# Mutating a nanobody against MraZ

The target is MraZ, a transcriptional regulator from Roseobacteraceae bacteria.

Its sequence, possibly one domain of the protein, is: MEEDGFTGTFQSKVDRKGRMSIPAKFRRVIEEGDPAWSSGKPMQAKILYGKHLGESLQILTVNEFRAKMARILAMPDSDPNKQYIKRLFLGYSDELTIDKDGRVVLAQRYREKLGIVEGELSFMGLGDFIQVWKDENFEEAVDAPMDDWLEGRGDHFDPMSLVG

The starting binder is a 119-residue nanobody: QVQLQESGGGLVQSGGSLRLSCAASRNLNDFLAIGWYRQAPGNQRELVASITFDGYTYYVDSVKGRFTISRDIAENTVYLQMNSLNPEDTAVYYCKGNIFERNRLLEYWGKGTQVTVSS

Predicted starting complex, target first:
Amino acid sequence: MEEDGFTGTFQSKVDRKGRMSIPAKFRRVIEEGDPAWSSGKPMQAKILYGKHLGESLQILTVNEFRAKMARILAMPDSDPNKQYIKRLFLGYSDELTIDKDGRVVLAQRYREKLGIVEGELSFMGLGDFIQVWKDENFEEAVDAPMDDWLEGRGDHFDPMSLVG
Amino acid sequence: QVQLQESGGGLVQSGGSLRLSCAASRNLNDFLAIGWYRQAPGNQRELVASITFDGYTYYVDSVKGRFTISRDIAENTVYLQMNSLNPEDTAVYYCKGNIFERNRLLEYWGKGTQVTVSS
């Protein structure tokens, strides 16, 4: 099975006009997940900005977004959660165009959601998506909760033991 | 123009089996999901089973273990294998498909095929 996912944590600067670069390791995954992409052309990804993400964003490949949409559409229409899930994942989504040099313009609405005018963003690959934070929020949003979770487990805890 | 055509319905004894087919006029990989719905007289149309383009399947509880949804990409056809049928499965069965193109989510229905299960 050949399946590339997003892994690793990287930083990139965004300027006041929203200009930034997507980390190079993530570009390969985005390219592979964009069925319309070919060498020398811009690549497409999807950006999610639903309320459940708080001050963060998610970036998905086109293929991964398509898979999530298909799963949502396969839900029974009688499920009352379906409407809210559609709003959070389909309604609060947009296309993200990454030029051949790996650059994007991050629209003002996304910079406002992250709480940033310009500066450092953290990009964390979590398999099927990239999680994006304002870098100075990373400690409180990601590291501190992780530290607390690890401390509650004891000194010799192996997190892989929970995977089964 | 997208068309879905159901076939394979009919009359069958309780405990029997039928296989429904939904032939699409378009490549099955263009559909995000295809589902089978059914409607008995006096009732609302309800989902029975669905399959996504990448093979994820869903079944309502009343048919789990008895019905199997599958697809044949080469034939552009989705199947519903219905085993251990009982009279409560009697309904018109419809095929529904969803396509997402040019920023529009489109929905297509077939005309339905009757399944009647005798006691």

The site is mostly helical, running from target N63 to A74, with loop residues M75 and P76 and strand residues K46 and E95 nearby. Numbering is sequential along each chain and follows no antibody scheme. All structures and outcomes are computed rather than measured, with each verdict reflecting how a structure prediction model rates the interface.

Each mutant is made from the running best and compared with it.

## F53Y

Problem: What does F53Y do in the binder's second binding loop, CDR2?

Solution: The mutant is more likely to bind, by the model, and becomes the running best. Both rings rest against target R66, A67 and A70. The added hydroxyl may suit this partly polar spot, though no new contact explains the gain.

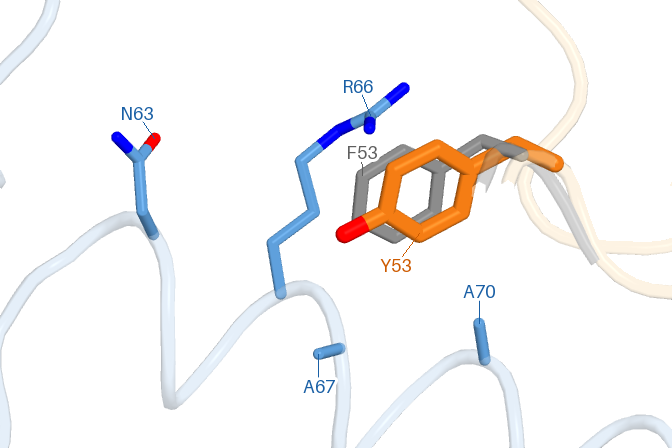
F53Y beside target N63, R66, A67 and A70, with the old side chain gray, the new one orange and target residues blue. Here and below, any dashes link polar atoms that lie close in one sampled model; the description keeps to bonds found in a majority of the models.

## Y53H, D54E, Y56H and L105F

Problem: What happens when Y53H, D54E and Y56H in CDR2 join L105F in CDR3?

Solution: The model finds binding far less likely. Previously, Y53 lies on the helix, D54 grazes target A67, Y56 meets target R71 and L105 meets target L73. The mutant has no reliable placement. Shrinking two tyrosines may cost packing, but no single mutation can be blamed.

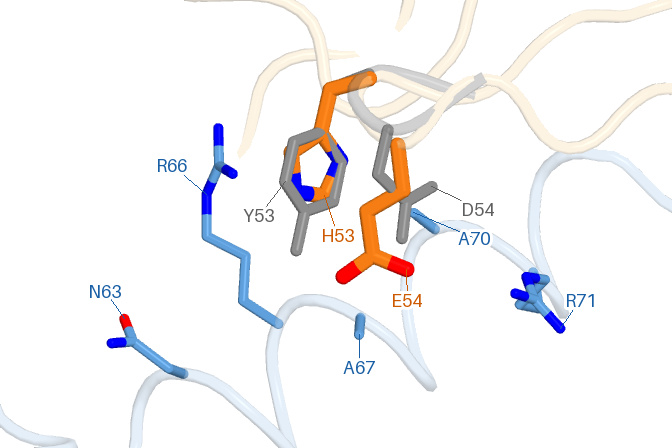
Y53H and D54E, overlaid on the earlier pose, near target N63, R66, A67, A70 and R71.

## L32V, D54E, Y56F and F100G

Problem: How do L32V, D54E, Y56F and F100G, spread over all three loops, fare together?

Solution: This mutant is far less likely to bind, according to the model, which cannot place it confidently. In the running best, L32 covers target R66, M69, A70 and L73, while F100 touches M69. Valine and glycine plausibly strip away hydrophobic cover, although the changes near target A67 and R71 could also matter.

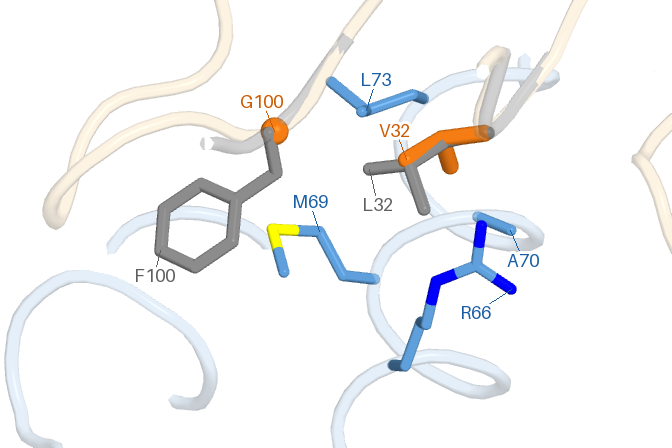
L32V and F100G, overlaid on the earlier pose, near target R66, M69, A70 and L73.

## Y56P

Problem: What follows from Y56P alone in CDR2?

Solution: Predicted binding becomes far less likely. Tyrosine lies against target R71, and with proline no convincing arrangement emerges. Proline removes the flat ring that suits arginine and restricts the backbone, so either packing or loop shape could be responsible.

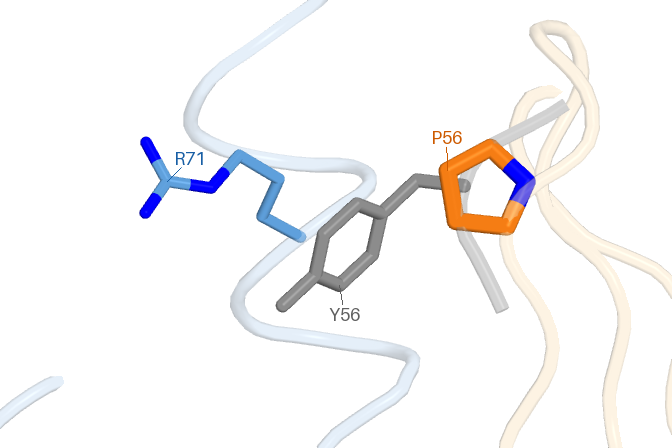
Y56P beside target R71.

## L32I

Problem: Does L32I, which moves a side-chain branch in CDR1, matter?

Solution: By the model, the mutant is less likely to bind. Isoleucine keeps target R66, M69 and L73 but loses A70, suggesting that leucine's shape fits better. New contacts elsewhere do not compensate: binder F100 reaches target F65, and binder N103 touches target E95 and hydrogen-bonds to K46.

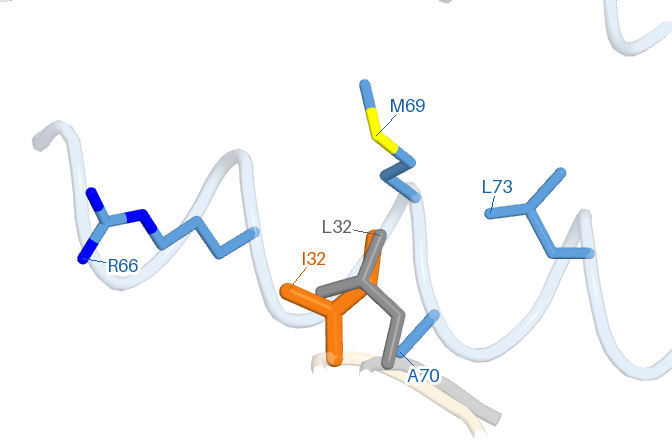
L32I among target R66, M69, A70 and L73.

## S50D

Problem: What does a negative charge from S50D do in CDR2?

Solution: It leaves the nanobody far less likely to bind in the model. Serine sits against target A74 and hydrogen-bonds to its backbone, while the mutant finds no dependable pose. Charged aspartate cannot donate a hydrogen bond through its side chain and is probably costly to bury here.

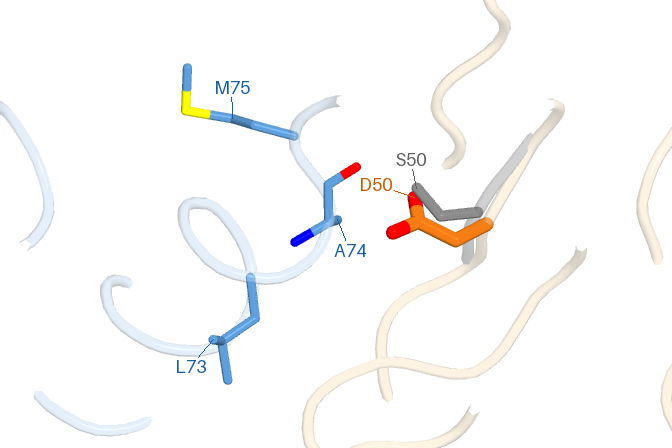
S50D, overlaid on the earlier pose, near target L73, A74 and M75.

## Y53L

Problem: How does Y53L, from aromatic to aliphatic, affect CDR2?

Solution: The model rates binding far less likely. Tyrosine's contacts with target R66, A67 and A70 give way to an uncertain placement. Since phenylalanine also holds these contacts, a broad six-membered ring seems to matter beyond hydrophobicity alone.

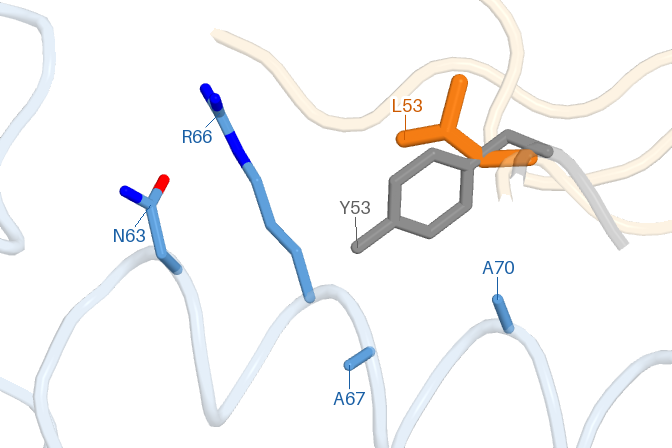
Y53L near target N63, R66, A67 and A70.

## K96N

Problem: What comes of K96N at the base of CDR3?

Solution: Binding is predicted to be less likely. Lysine only brushes target D77, and asparagine makes no lasting contact. Losing a charge attraction may be the cost, even though binder D54 gains a salt bridge with target R71.

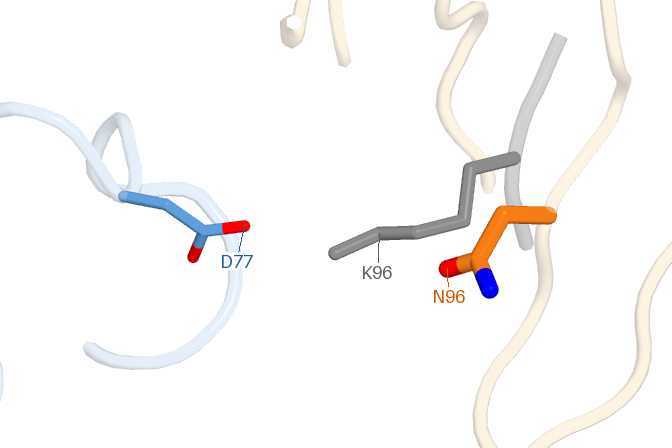
K96N near target D77.

## N29D

Problem: How does the design respond to N29D in CDR1?

Solution: It is about as likely to bind, by the model, so N29 stays. Both residues hydrogen-bond to target R66 through their own backbone, which may explain why the side-chain swap matters little.

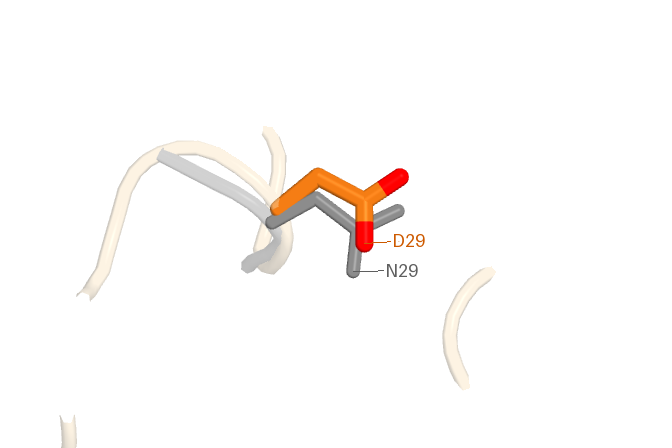
N29D, with no target residue close enough to draw.

## A33V

Problem: What do the two extra carbons of A33V do in CDR1?

Solution: The model judges this mutant more likely to bind, and V33 joins Y53 in the running best. Alanine scarcely reaches target A70, whereas valine nestles against L73 and A74. It probably fills hydrophobic space, outweighing binder L32's lost contact with target L73.

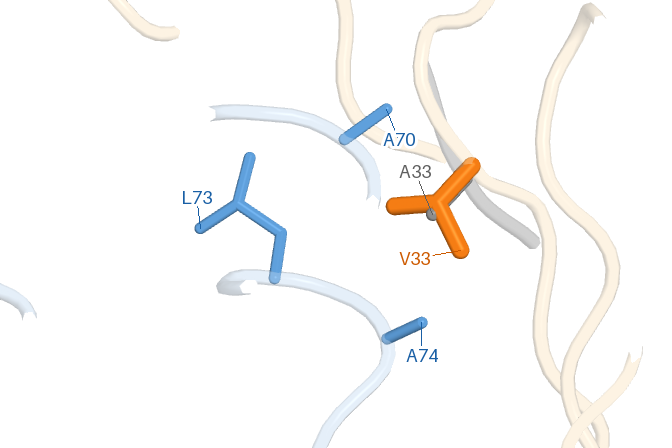
A33V beside target A70, L73 and A74.

## N98H

Problem: What changes with N98H in CDR3?

Solution: The predicted likelihood of binding holds about level, and the running best stays. Histidine leans on target L73 just as asparagine does, and its ring finds no additional partner.

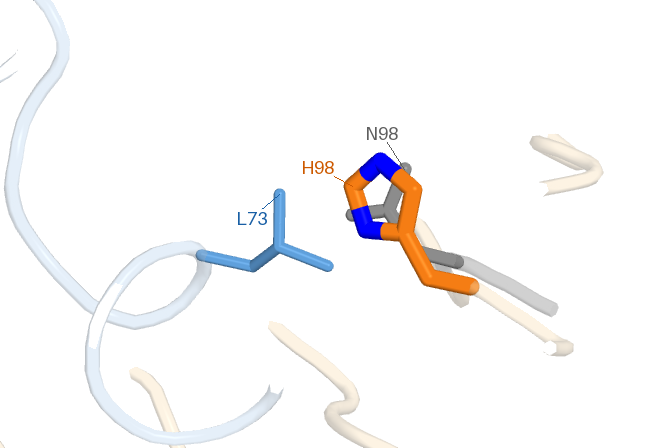
N98H beside target L73.

## D54E

Problem: What does D54E, a longer acid in CDR2, do alone?

Solution: The model sees binding as about equally likely, so the mutation is set aside. Aspartate has no consistent contact, and glutamate only skims target A67. Binder Y53 gains a hydrogen bond to the A67 backbone and binder Y58 reaches target A74 and M75, without evident benefit.

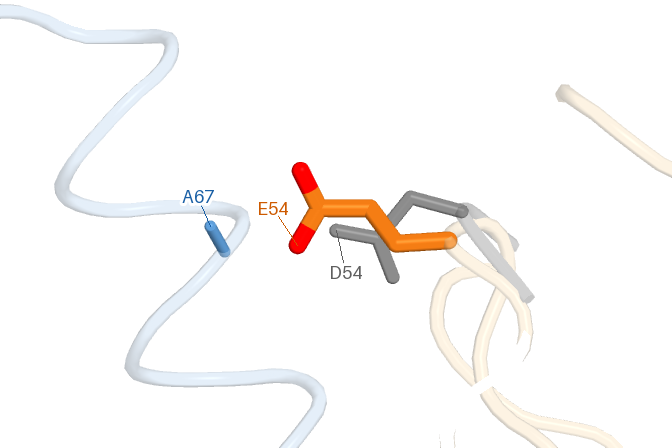
D54E near target A67.

## S50I

Problem: How does the hydrophobic swap S50I play out in CDR2?

Solution: This nanobody is less likely to bind, by the model. Isoleucine still touches target A74 but loses the backbone hydrogen bond, a plausible cause of the decline. Binder V33 also trades target A74 for A70, while binder Y56 and F100 pick up target A74 and F65, respectively.

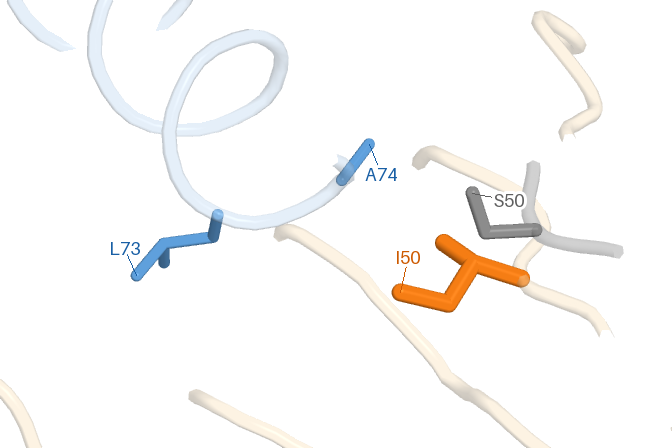
S50I beside target L73 and A74.

## D54E, Y58I, N98H and F100Y

Problem: What results from combining D54E and Y58I in CDR2 with N98H and F100Y in CDR3?

Solution: Together they make binding more likely in the model, and all four enter the running best. I58 contacts target A74 where tyrosine contacted P76, and Y100 keeps target M69 while adding F65. H98 stays on target L73, E54 grazes target A67, and binder Y53 hydrogen-bonds to the A67 backbone.

Because D54E and N98H each change little alone, the new hydrophobic contacts at 58 and 100 are tempting explanations. Neither is isolated, however, and the mutations may cooperate.

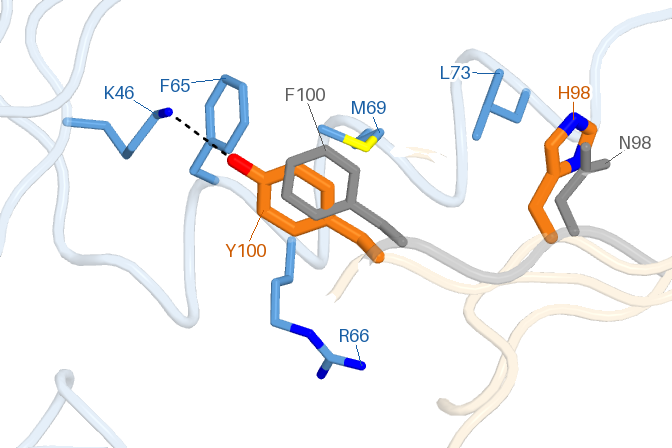
F100Y and N98H near target K46, F65, R66, M69 and L73.

## L32V, Y56I, I58W and Y100K

Problem: Where do L32V, Y56I, I58W and Y100K take the design?

Solution: By the model, it is far less likely to bind, and its placement is unresolved. The mutations shorten L32 on the helix, remove the ring against target R71, add bulk at target A74 and put a charge by target F65 and M69. Any of these could disrupt packing.

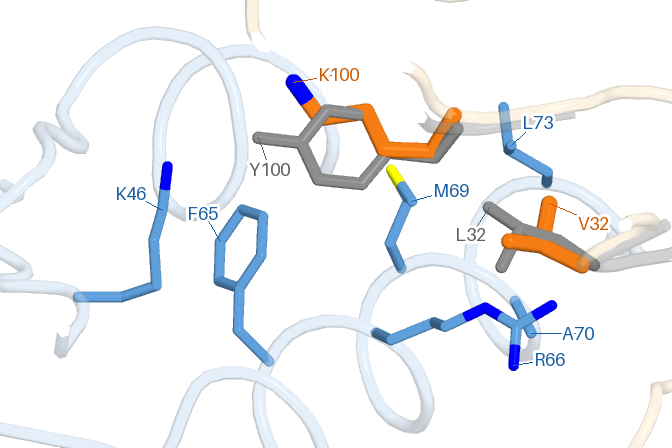
L32V and Y100K near target K46, F65, R66, M69, A70 and L73.

## L32I, S50R, T52L and L105V

Problem: What is the joint effect of L32I, S50R, T52L and L105V?

Solution: Binding comes out far less likely in the prediction, with no trustworthy pose. Binder S50 and T52 sit against target A74 and A70, where larger replacements may not fit. Reshaping L32 and shortening L105, which contacts target L73, may add to the cost.

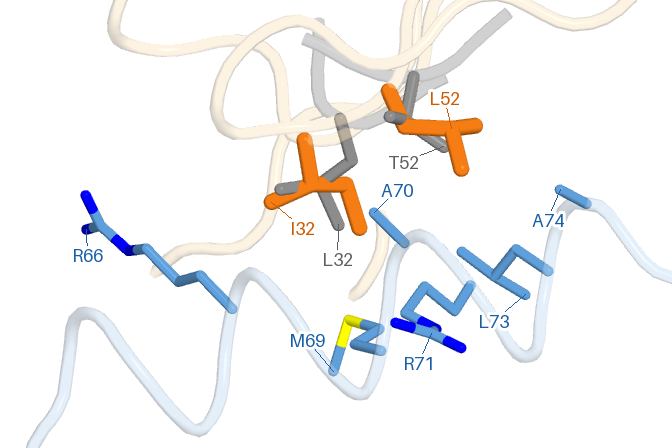
L32I and T52L near target R66, M69, A70, R71, L73 and A74.

## What MraZ wants from a binder

The overall best carries A33V, F53Y, D54E, Y58I, N98H and F100Y. The model rates it far more likely to bind than the start, with moderate confidence in the interface.

Its sequence is: QVQLQESGGGLVQSGGSLRLSCAASRNLNDFLVIGWYRQAPGNQRELVASITYEGYTIYVDSVKGRFTISRDIAENTVYLQMNSLNPEDTAVYYCKGHIYERNRLLEYWGKGTQVTVSS

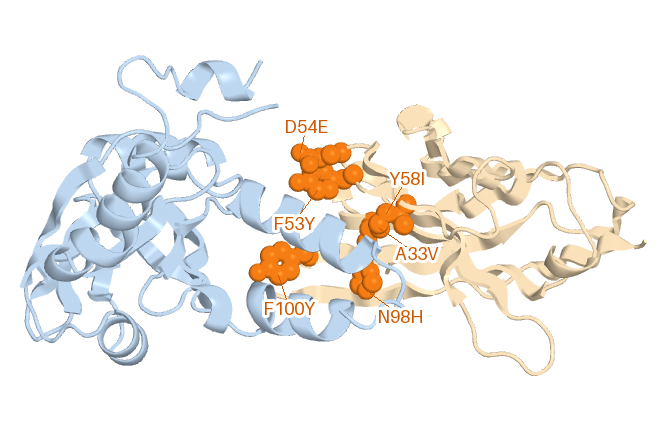
The whole final complex, with the target pale blue, the binder pale orange and mutated side chains as orange spheres.

The predictions favor hydrophobic cover over target M69, A70, L73 and A74, supplied by binder L32 and V33 with T52, I58 and L105 alongside. They favor tyrosine at binder position 53, over target A67 and A70, and a small hydrogen-bonding serine at 50, against the A74 backbone. The best design also keeps aromatic rings at 56, facing target R71, and at 100, facing F65 and M69, though the evidence for needing them is less direct.

Binder positions 29, 54 and 98 tolerate the swaps tried. The predictions argue against aspartate or isoleucine at 50, leucine at 53, proline at 56, isoleucine at 32 and replacing K96 with asparagine.